Client: What is the target?

Consultant: It is a DUF1257 domain-containing protein from Chitinophaga, or possibly one domain of it. The site covers a loop, the helix that follows it and some neighbouring residues.

Client: Here is the target sequence: MSVRFDIRPLITLGETQWNESVQKKEAFSIQTNMKSEGLIRNTLTKLYKAKINGKGNVFETVIYGCQLVFQMNGSGFYEVQYFYDVESGDVRALVDDIQAEYKGMVQDYVYNTIKAKAEEKGLVLEQEAVQKNQSIVLTFNLNG

The starting antibody Fv is: VH: EVQLVESGGGLVQPGGSLRLSCAASGFIFEYRSIHWVRQAPGKGLEWVAAILPIRGRAYYADSVKGRFTISADTSKNTAYLQMNSLRAEDTAVYYCSRLSNSPEGNVWGQGTLVTVSS VL: DIQMTQSPSSLSASVGDRVTITCRASQDINIFLAWYQQKPGKAPKLLIYSATNLRSGVPSRFSGSRSGTDFTLTISSLQPEDFATYYCQQLDYYPYTFGQGTKVEIK

The two are predicted to dock like this:
Amino acid sequence: MSVRFDIRPLITLGETQWNESVQKKEAFSIQTNMKSEGLIRNTLTKLYKAKINGKGNVFETVIYGCQLVFQMNGSGFYEVQYFYDVESGDVRALVDDIQAEYKGMVQDYVYNTIKAKAEEKGLVLEQEAVQKNQSIVLTFNLNG
Amino acid sequence: EVQLVESGGGLVQPGGSLRLSCAASGFIFEYRSIHWVRQAPGKGLEWVAAILPIRGRAYYADSVKGRFTISADTSKNTAYLQMNSLRAEDTAVYYCSRLSNSPEGNVWGQGTLVTVSS
Amino acid sequence: DIQMTQSPSSLSASVGDRVTITCRASQDINIFLAWYQQKPGKAPKLLIYSATNLRSGVPSRFSGSRSGTDFTLTISSLQPEDFATYYCQQLDYYPYTFGQGTKVEIK
């Protein structure tokens, strides 16, 4: 399945001459291990008070003058697209920050959910891990 | 016109401290990372540190972690490199730069010399 | 950290020679590589950005190319003002590492 989107010129790029002279922007992509739109939105709001346009498989925002497009890939993870006129290293740093906060939110959600269910059912959480491939592995012992 | 002007270099004893300044103009300071790059006499270029001012996020080369601190004052459009526990191998010309993939954004200052010597 | 392996470390050449300098990145950096020229006592001067693009005002005898993680700076016909030290730098991942440099000297 392919998703087409129309990427608007950045209003707040900060280098006006670039905005006027840029014709067609080459897009670049950073793979992520993020699956949940809701958690990404919460992350962007918490870290940057971001205004987010779009929903579902494709949504976008502007952070520190950088247009970021979050697009669901064929494997069920979001990738972040950015354009030639922004600094790749700075975008990668932003994505690292976003992923770190996202992982924290996943851990909080899972921890609270499992803690509540463990108390209800007598289960004891032994291990919690978020894998580099974006899977979450939880290990339980039965409380005898 | 994008300009970066370094200041604060000089002679300092080993174990001493020095603060370099990088005054910036001609761009939106908050949105662009500021870098320090150094070059020891007769040696190559070494990336030292960067900061993205609006975030305050800083990055360091392993050779300076724990000793150097990069910071930014957005009200003065100025970045700083606080250098502590200086060693002889820190002797270098220190450049302030916008290291950018765009040609207009790739700008270097003239450099400021730091000499660490007894 | 990404290592940039630049070669040769120095070379001797005559005016009119074709000069080739290479950099290899230890991992994929896409097109995010710059080439600089540096003369003694001066800050580095950007020649090539995004691996292949010539900065405005740089003579057309300079060119950059990319094959995967291998990057090449070529001077098609060396001129007297081209005797300098050349550096590559990757601009994809922090830390933004440089190659070791190539000093181009008069034979």

How does it sit?

Consultant: The heavy chain meets target Y64 and D97, the light chain meets F28 and R92, and both reach the stretch from E87 to D90. Binder residues carry H: or L:, target residues have no prefix, and numbering is sequential along each chain. All structures and binding effects here are computed, not measured.

Client: What do H:R32K in CDR-H1 and L:Y93Q in CDR-L3 do together?

Consultant: They are predicted to be tolerated, and the parent sequence stays. H:R32 only grazes Y64, and lysine makes no steady contact. L:Y93 lies against R92 and hydrogen-bonds to it, whereas glutamine just brushes G89 and R92. New backbone hydrogen bonds from L:D92 to S88 and G89 may compensate.

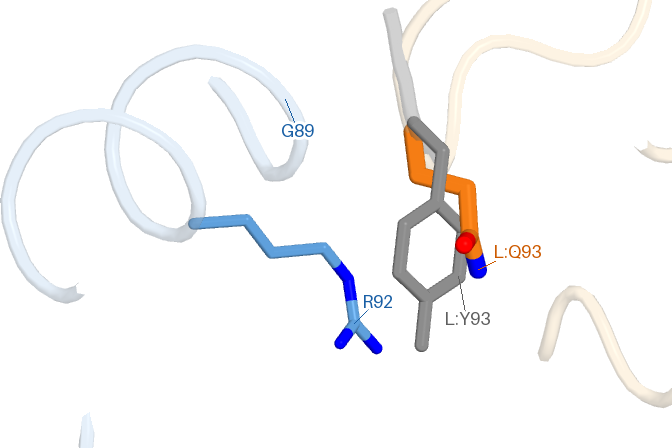
L:Y93Q near G89 and R92, with the old side chain gray, the new one orange and target residues blue. The close-ups each come from a single predicted structure, whose polar contacts are dashed; the text goes by what most predictions agree on, which may be fewer bonds.

Client: And L:Y93A?

Consultant: This variant underperforms in silico and is dropped. The model cannot place it reliably. Alanine has neither tyrosine's ring nor glutamine's polar reach, so it may leave too little side chain beside R92.

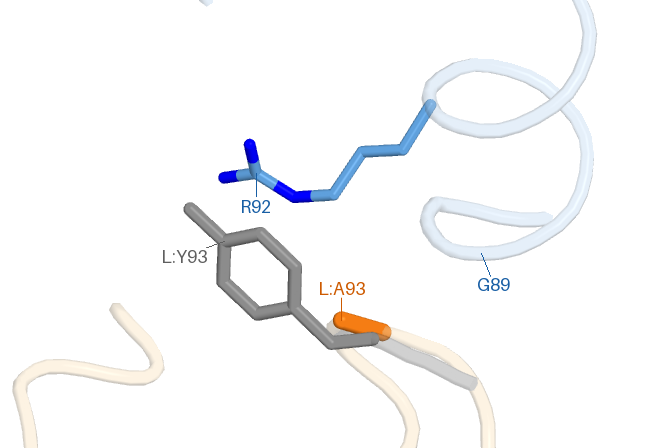
L:Y93A beside target G89 and R92.

Client: What about L:D92E with L:Y93E?

Consultant: The predicted effect is negative, so the parent sequence stands. L:D92 normally hydrogen-bonds to S88 and forms a salt bridge with R92. Glutamate keeps the charge but holds it farther out, which might spoil that fit. The pose is uncertain, though, and L:Y93 changes too.

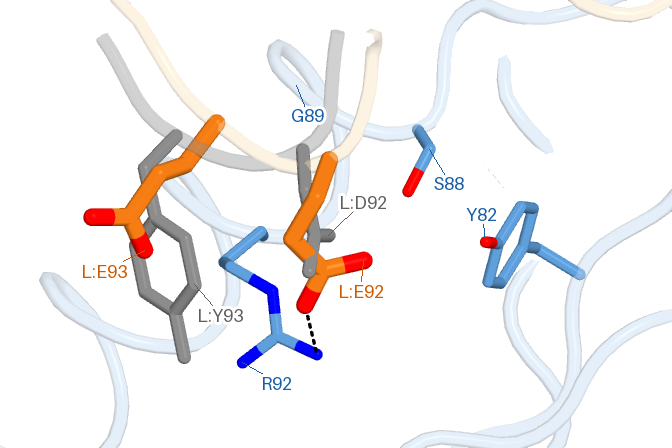
L:D92E and L:Y93E with target Y82, S88, G89 and R92.

Client: How about H:E104Y in CDR-H3 with L:I31L in CDR-L1?

Consultant: That pair is predicted to impair binding and is set aside. H:E104 has no steady target contact, while L:I31 rests against F28. Leucine's different branching could fit that ring less well, but without a dependable pose neither replacement can be blamed.

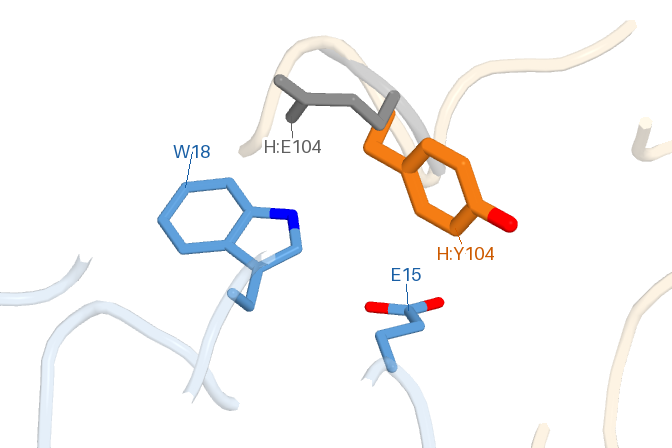
H:E104Y with target E15 and W18, the variant overlaid on the parent's pose.

Client: What does H:I28D do in CDR-H1?

Consultant: It is predicted to improve binding, giving a new parent sequence. Neither isoleucine nor aspartate holds a contact with the target, so the effect is presumably indirect. H:R55 now lies against A93 and hydrogen-bonds to its backbone, and H:N101 gains a hydrogen bond to E87. Meanwhile H:L52 leaves Y64, and L:Y96 loses its hydrogen bond to the G89 backbone.

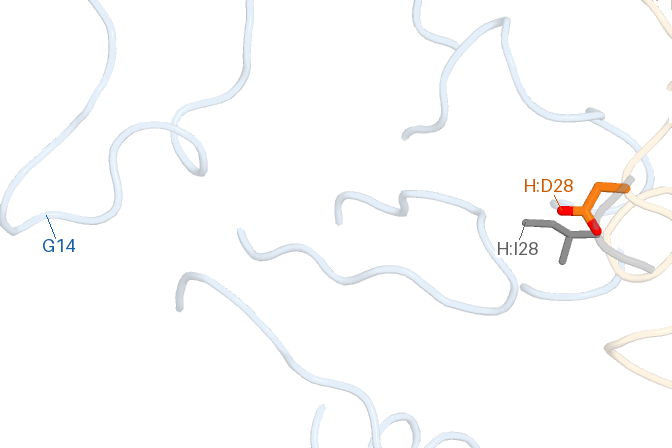
H:I28D shown with target G14.

Client: And H:S33K in CDR-H1 with L:Y96F in CDR-L3?

Consultant: They make a far poorer predicted binder, which is discarded. In the parent, H:S33 hydrogen-bonds to D90 and L:Y96 sits against G89; the variant has no trustworthy pose. Lysine complements D90 in charge but may be too long for serine's place, and phenylalanine lacks tyrosine's hydroxyl. Either could matter.

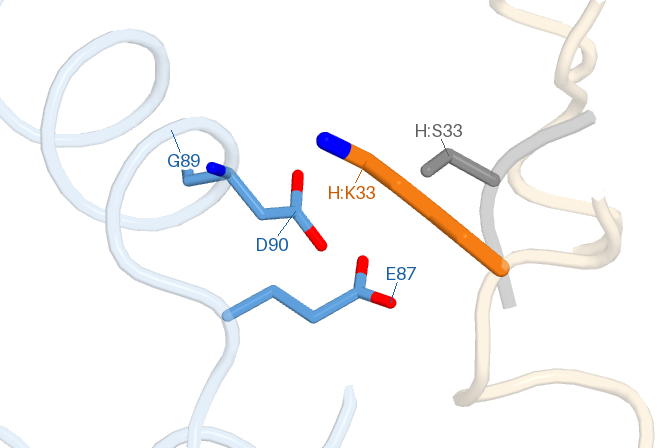
H:S33K near target E87, G89 and D90.

Client: What happens with H:L99T in CDR-H3 and L:Y94M in CDR-L3?

Consultant: The pair is predicted to be severely damaging and is not kept. H:L99 only skims E87, but L:Y94 covers G89, D90 and A93 and hydrogen-bonds to D90. Methionine has no ring or hydroxyl, making it the likelier cause, though the paired change and unresolved pose leave that open.

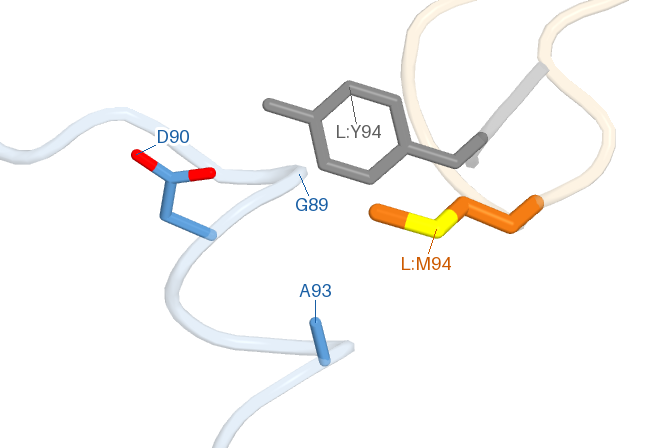
L:Y94M with target G89, D90 and A93.

Client: What of H:R57K in CDR-H2 with H:S102N in CDR-H3?

Consultant: This variant outperforms in silico and becomes the parent sequence. Lysine keeps arginine's salt bridge to D97 with less packing, so a positive charge seems sufficient there. H:N102 lightly touches E87, where serine had no steady contact. H:N101 and the L:L91 backbone lose hydrogen bonds to S88. These contacts do not clearly explain the gain.

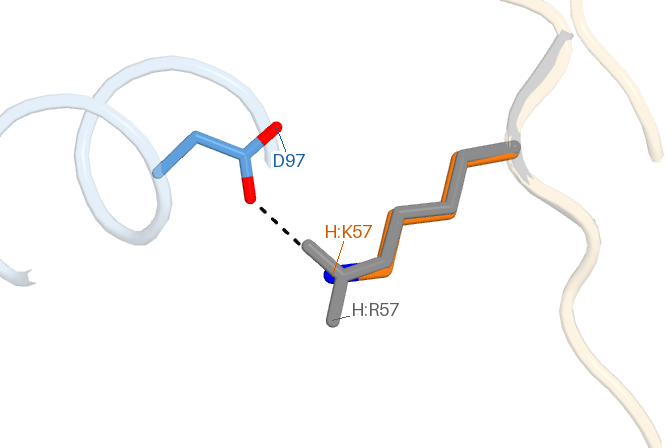
H:R57K beside target D97, with the old binder overlaid on the new pose.

Client: And L:L91F with L:D92G, both in CDR-L3?

Consultant: Their predicted effect is negative, and neither carries forward. L:L91 only grazes S88 and G89, while phenylalanine makes a backbone hydrogen bond with G89. Glycine offers a backbone hydrogen bond to R92 but gives up aspartate's salt bridge and its bond to S88. The pose shifts, and L:S50 loses its hydrogen bond to Y84. Either the missing charge or the added bulk could be responsible.

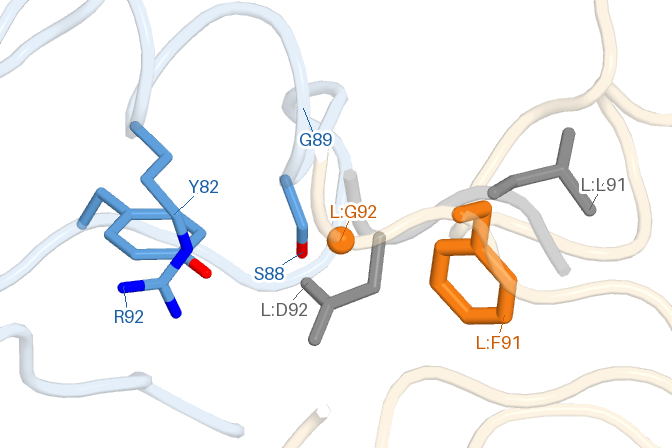
L:L91F and L:D92G with target Y82, S88, G89 and R92.

Client: What about L:Y93E alone?

Consultant: The predicted effect is neutral, leaving the parent sequence in place. Glutamate gives up tyrosine's packing and hydrogen bond with R92, and only brushes it and G89. As with glutamine, L:D92 gains backbone hydrogen bonds to S88 and G89. This points toward L:D92E as the trouble in the earlier pair, although the parent differs.

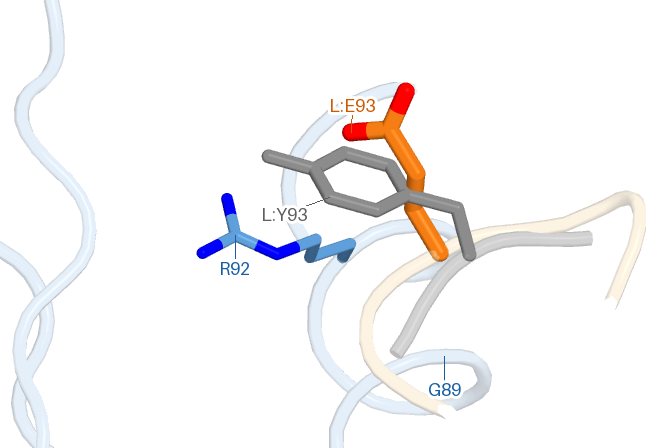
L:Y93E beside target G89 and R92.

Client: How do H:A58G in CDR-H2 and H:N101P in CDR-H3 fare?

Consultant: They are predicted to be advantageous, and both enter the parent sequence. Position H:58 has no steady contact before or after. H:N101 has a backbone hydrogen bond to E87; proline instead nestles against Y84 and E87, with a backbone hydrogen bond to Y84. E87 loses H:S100 as a hydrogen-bond partner but gains H:H35 and L:Y96, and L:D92 adds a backbone bond with G89. Proline may stiffen the loop in a useful shape, though its contribution is not isolated.

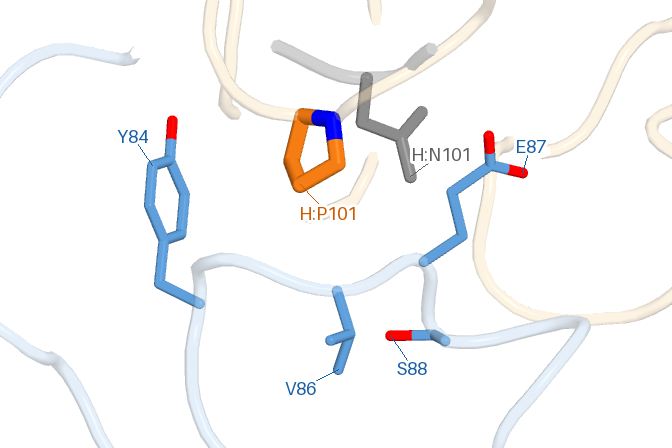
H:N101P with target Y84, V86, E87 and S88.

Client: And H:R32M with L:Y94V?

Consultant: This variant underperforms badly in silico and is dropped. It yields no reliable pose. H:R32 has no steady contact in the parent, whereas L:Y94 lies over G89 and D90 and hydrogen-bonds to D90. Valine is short and cannot make that bond. Suspicion again falls on losing the tyrosine, again in a pair.

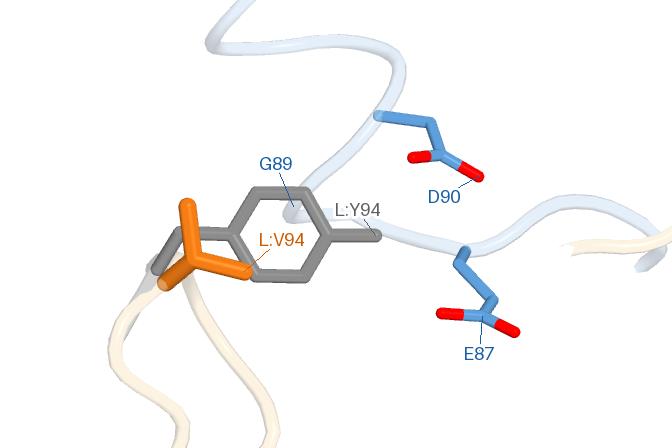
L:Y94V with target E87, G89 and D90, the variant overlaid on the parent's pose.

Client: What does L:Y96F do alone?

Consultant: It is predicted to impair binding sharply, so tyrosine stays. The ring still rests on G89, but the hydrogen bonds to E87 and the G89 backbone vanish, and L:Y94 no longer presses against D90. Only a hydroxyl is removed, which suggests that it anchors this part of the present interface.

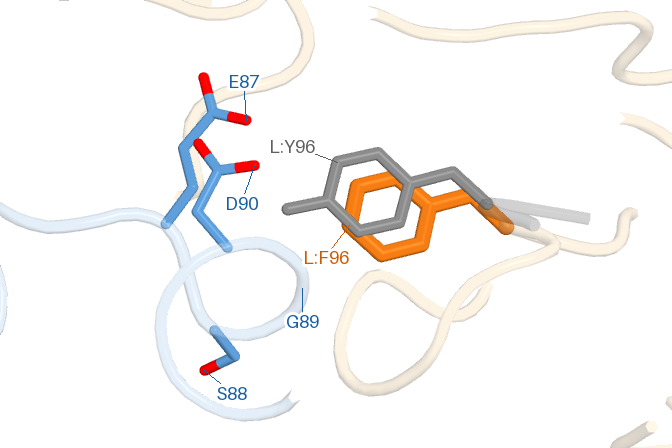
L:Y96F with target E87, S88, G89 and D90.

Client: And L:Y93E on this parent?

Consultant: It is predicted to be tolerated, with no real change, and is not adopted. Tyrosine's hold on R92 again gives way to slight contact with G89 and R92, while L:D92 gains a backbone hydrogen bond to S88. Despite its opposite charge, glutamate forms no salt bridge with R92.

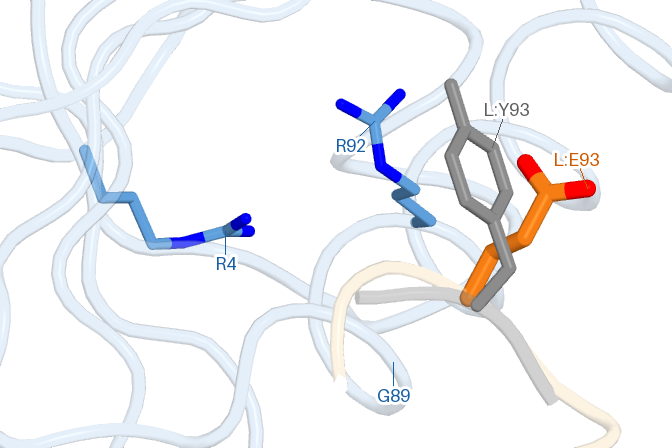
L:Y93E with target R4, G89 and R92.

Client: Which design comes out best?

Consultant: The one carrying H:I28D, H:R57K, H:A58G, H:N101P and H:S102N. It is a far better predicted binder than the start, with a confidently modelled interface.

Its sequence is: VH: EVQLVESGGGLVQPGGSLRLSCAASGFDFEYRSIHWVRQAPGKGLEWVAAILPIRGKGYYADSVKGRFTISADTSKNTAYLQMNSLRAEDTAVYYCSRLSPNPEGNVWGQGTLVTVSS VL: DIQMTQSPSSLSASVGDRVTITCRASQDINIFLAWYQQKPGKAPKLLIYSATNLRSGVPSRFSGSRSGTDFTLTISSLQPEDFATYYCQQLDYYPYTFGQGTKVEIK

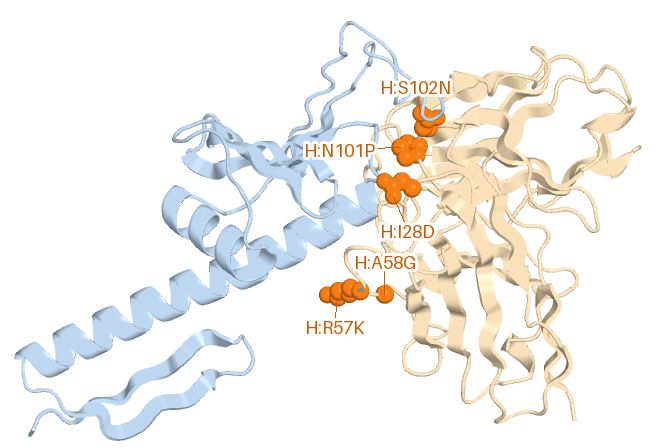
The whole final complex, with the target pale blue, the binder pale orange and side chains that differ from the start as orange spheres.

Client: What does this target want from a binder?

Consultant: The predictions favor hydrogen-bonding side chains around E87, G89 and D90. The clearest case is tyrosine at L:96, supported by tyrosine at L:94, serine at H:33 and histidine at H:35. They also favor aspartate at L:92 against R92, positive charges at H:55 and H:57 against D97, and proline at H:101 against Y84. H:Y31 and H:I54 supply nonpolar surface for Y64, as L:I31 and L:F32 do for F28. L:93 accepts tyrosine, glutamate or glutamine, and H:28 does better with aspartate than isoleucine.

Avoid removing the L:Y96 hydroxyl or shrinking L:93 to alanine. On the less certain evidence of paired replacements, also avoid nonaromatic hydrophobic residues at L:94, lysine at H:33, and lengthening or removing the acidic side chain at L:92.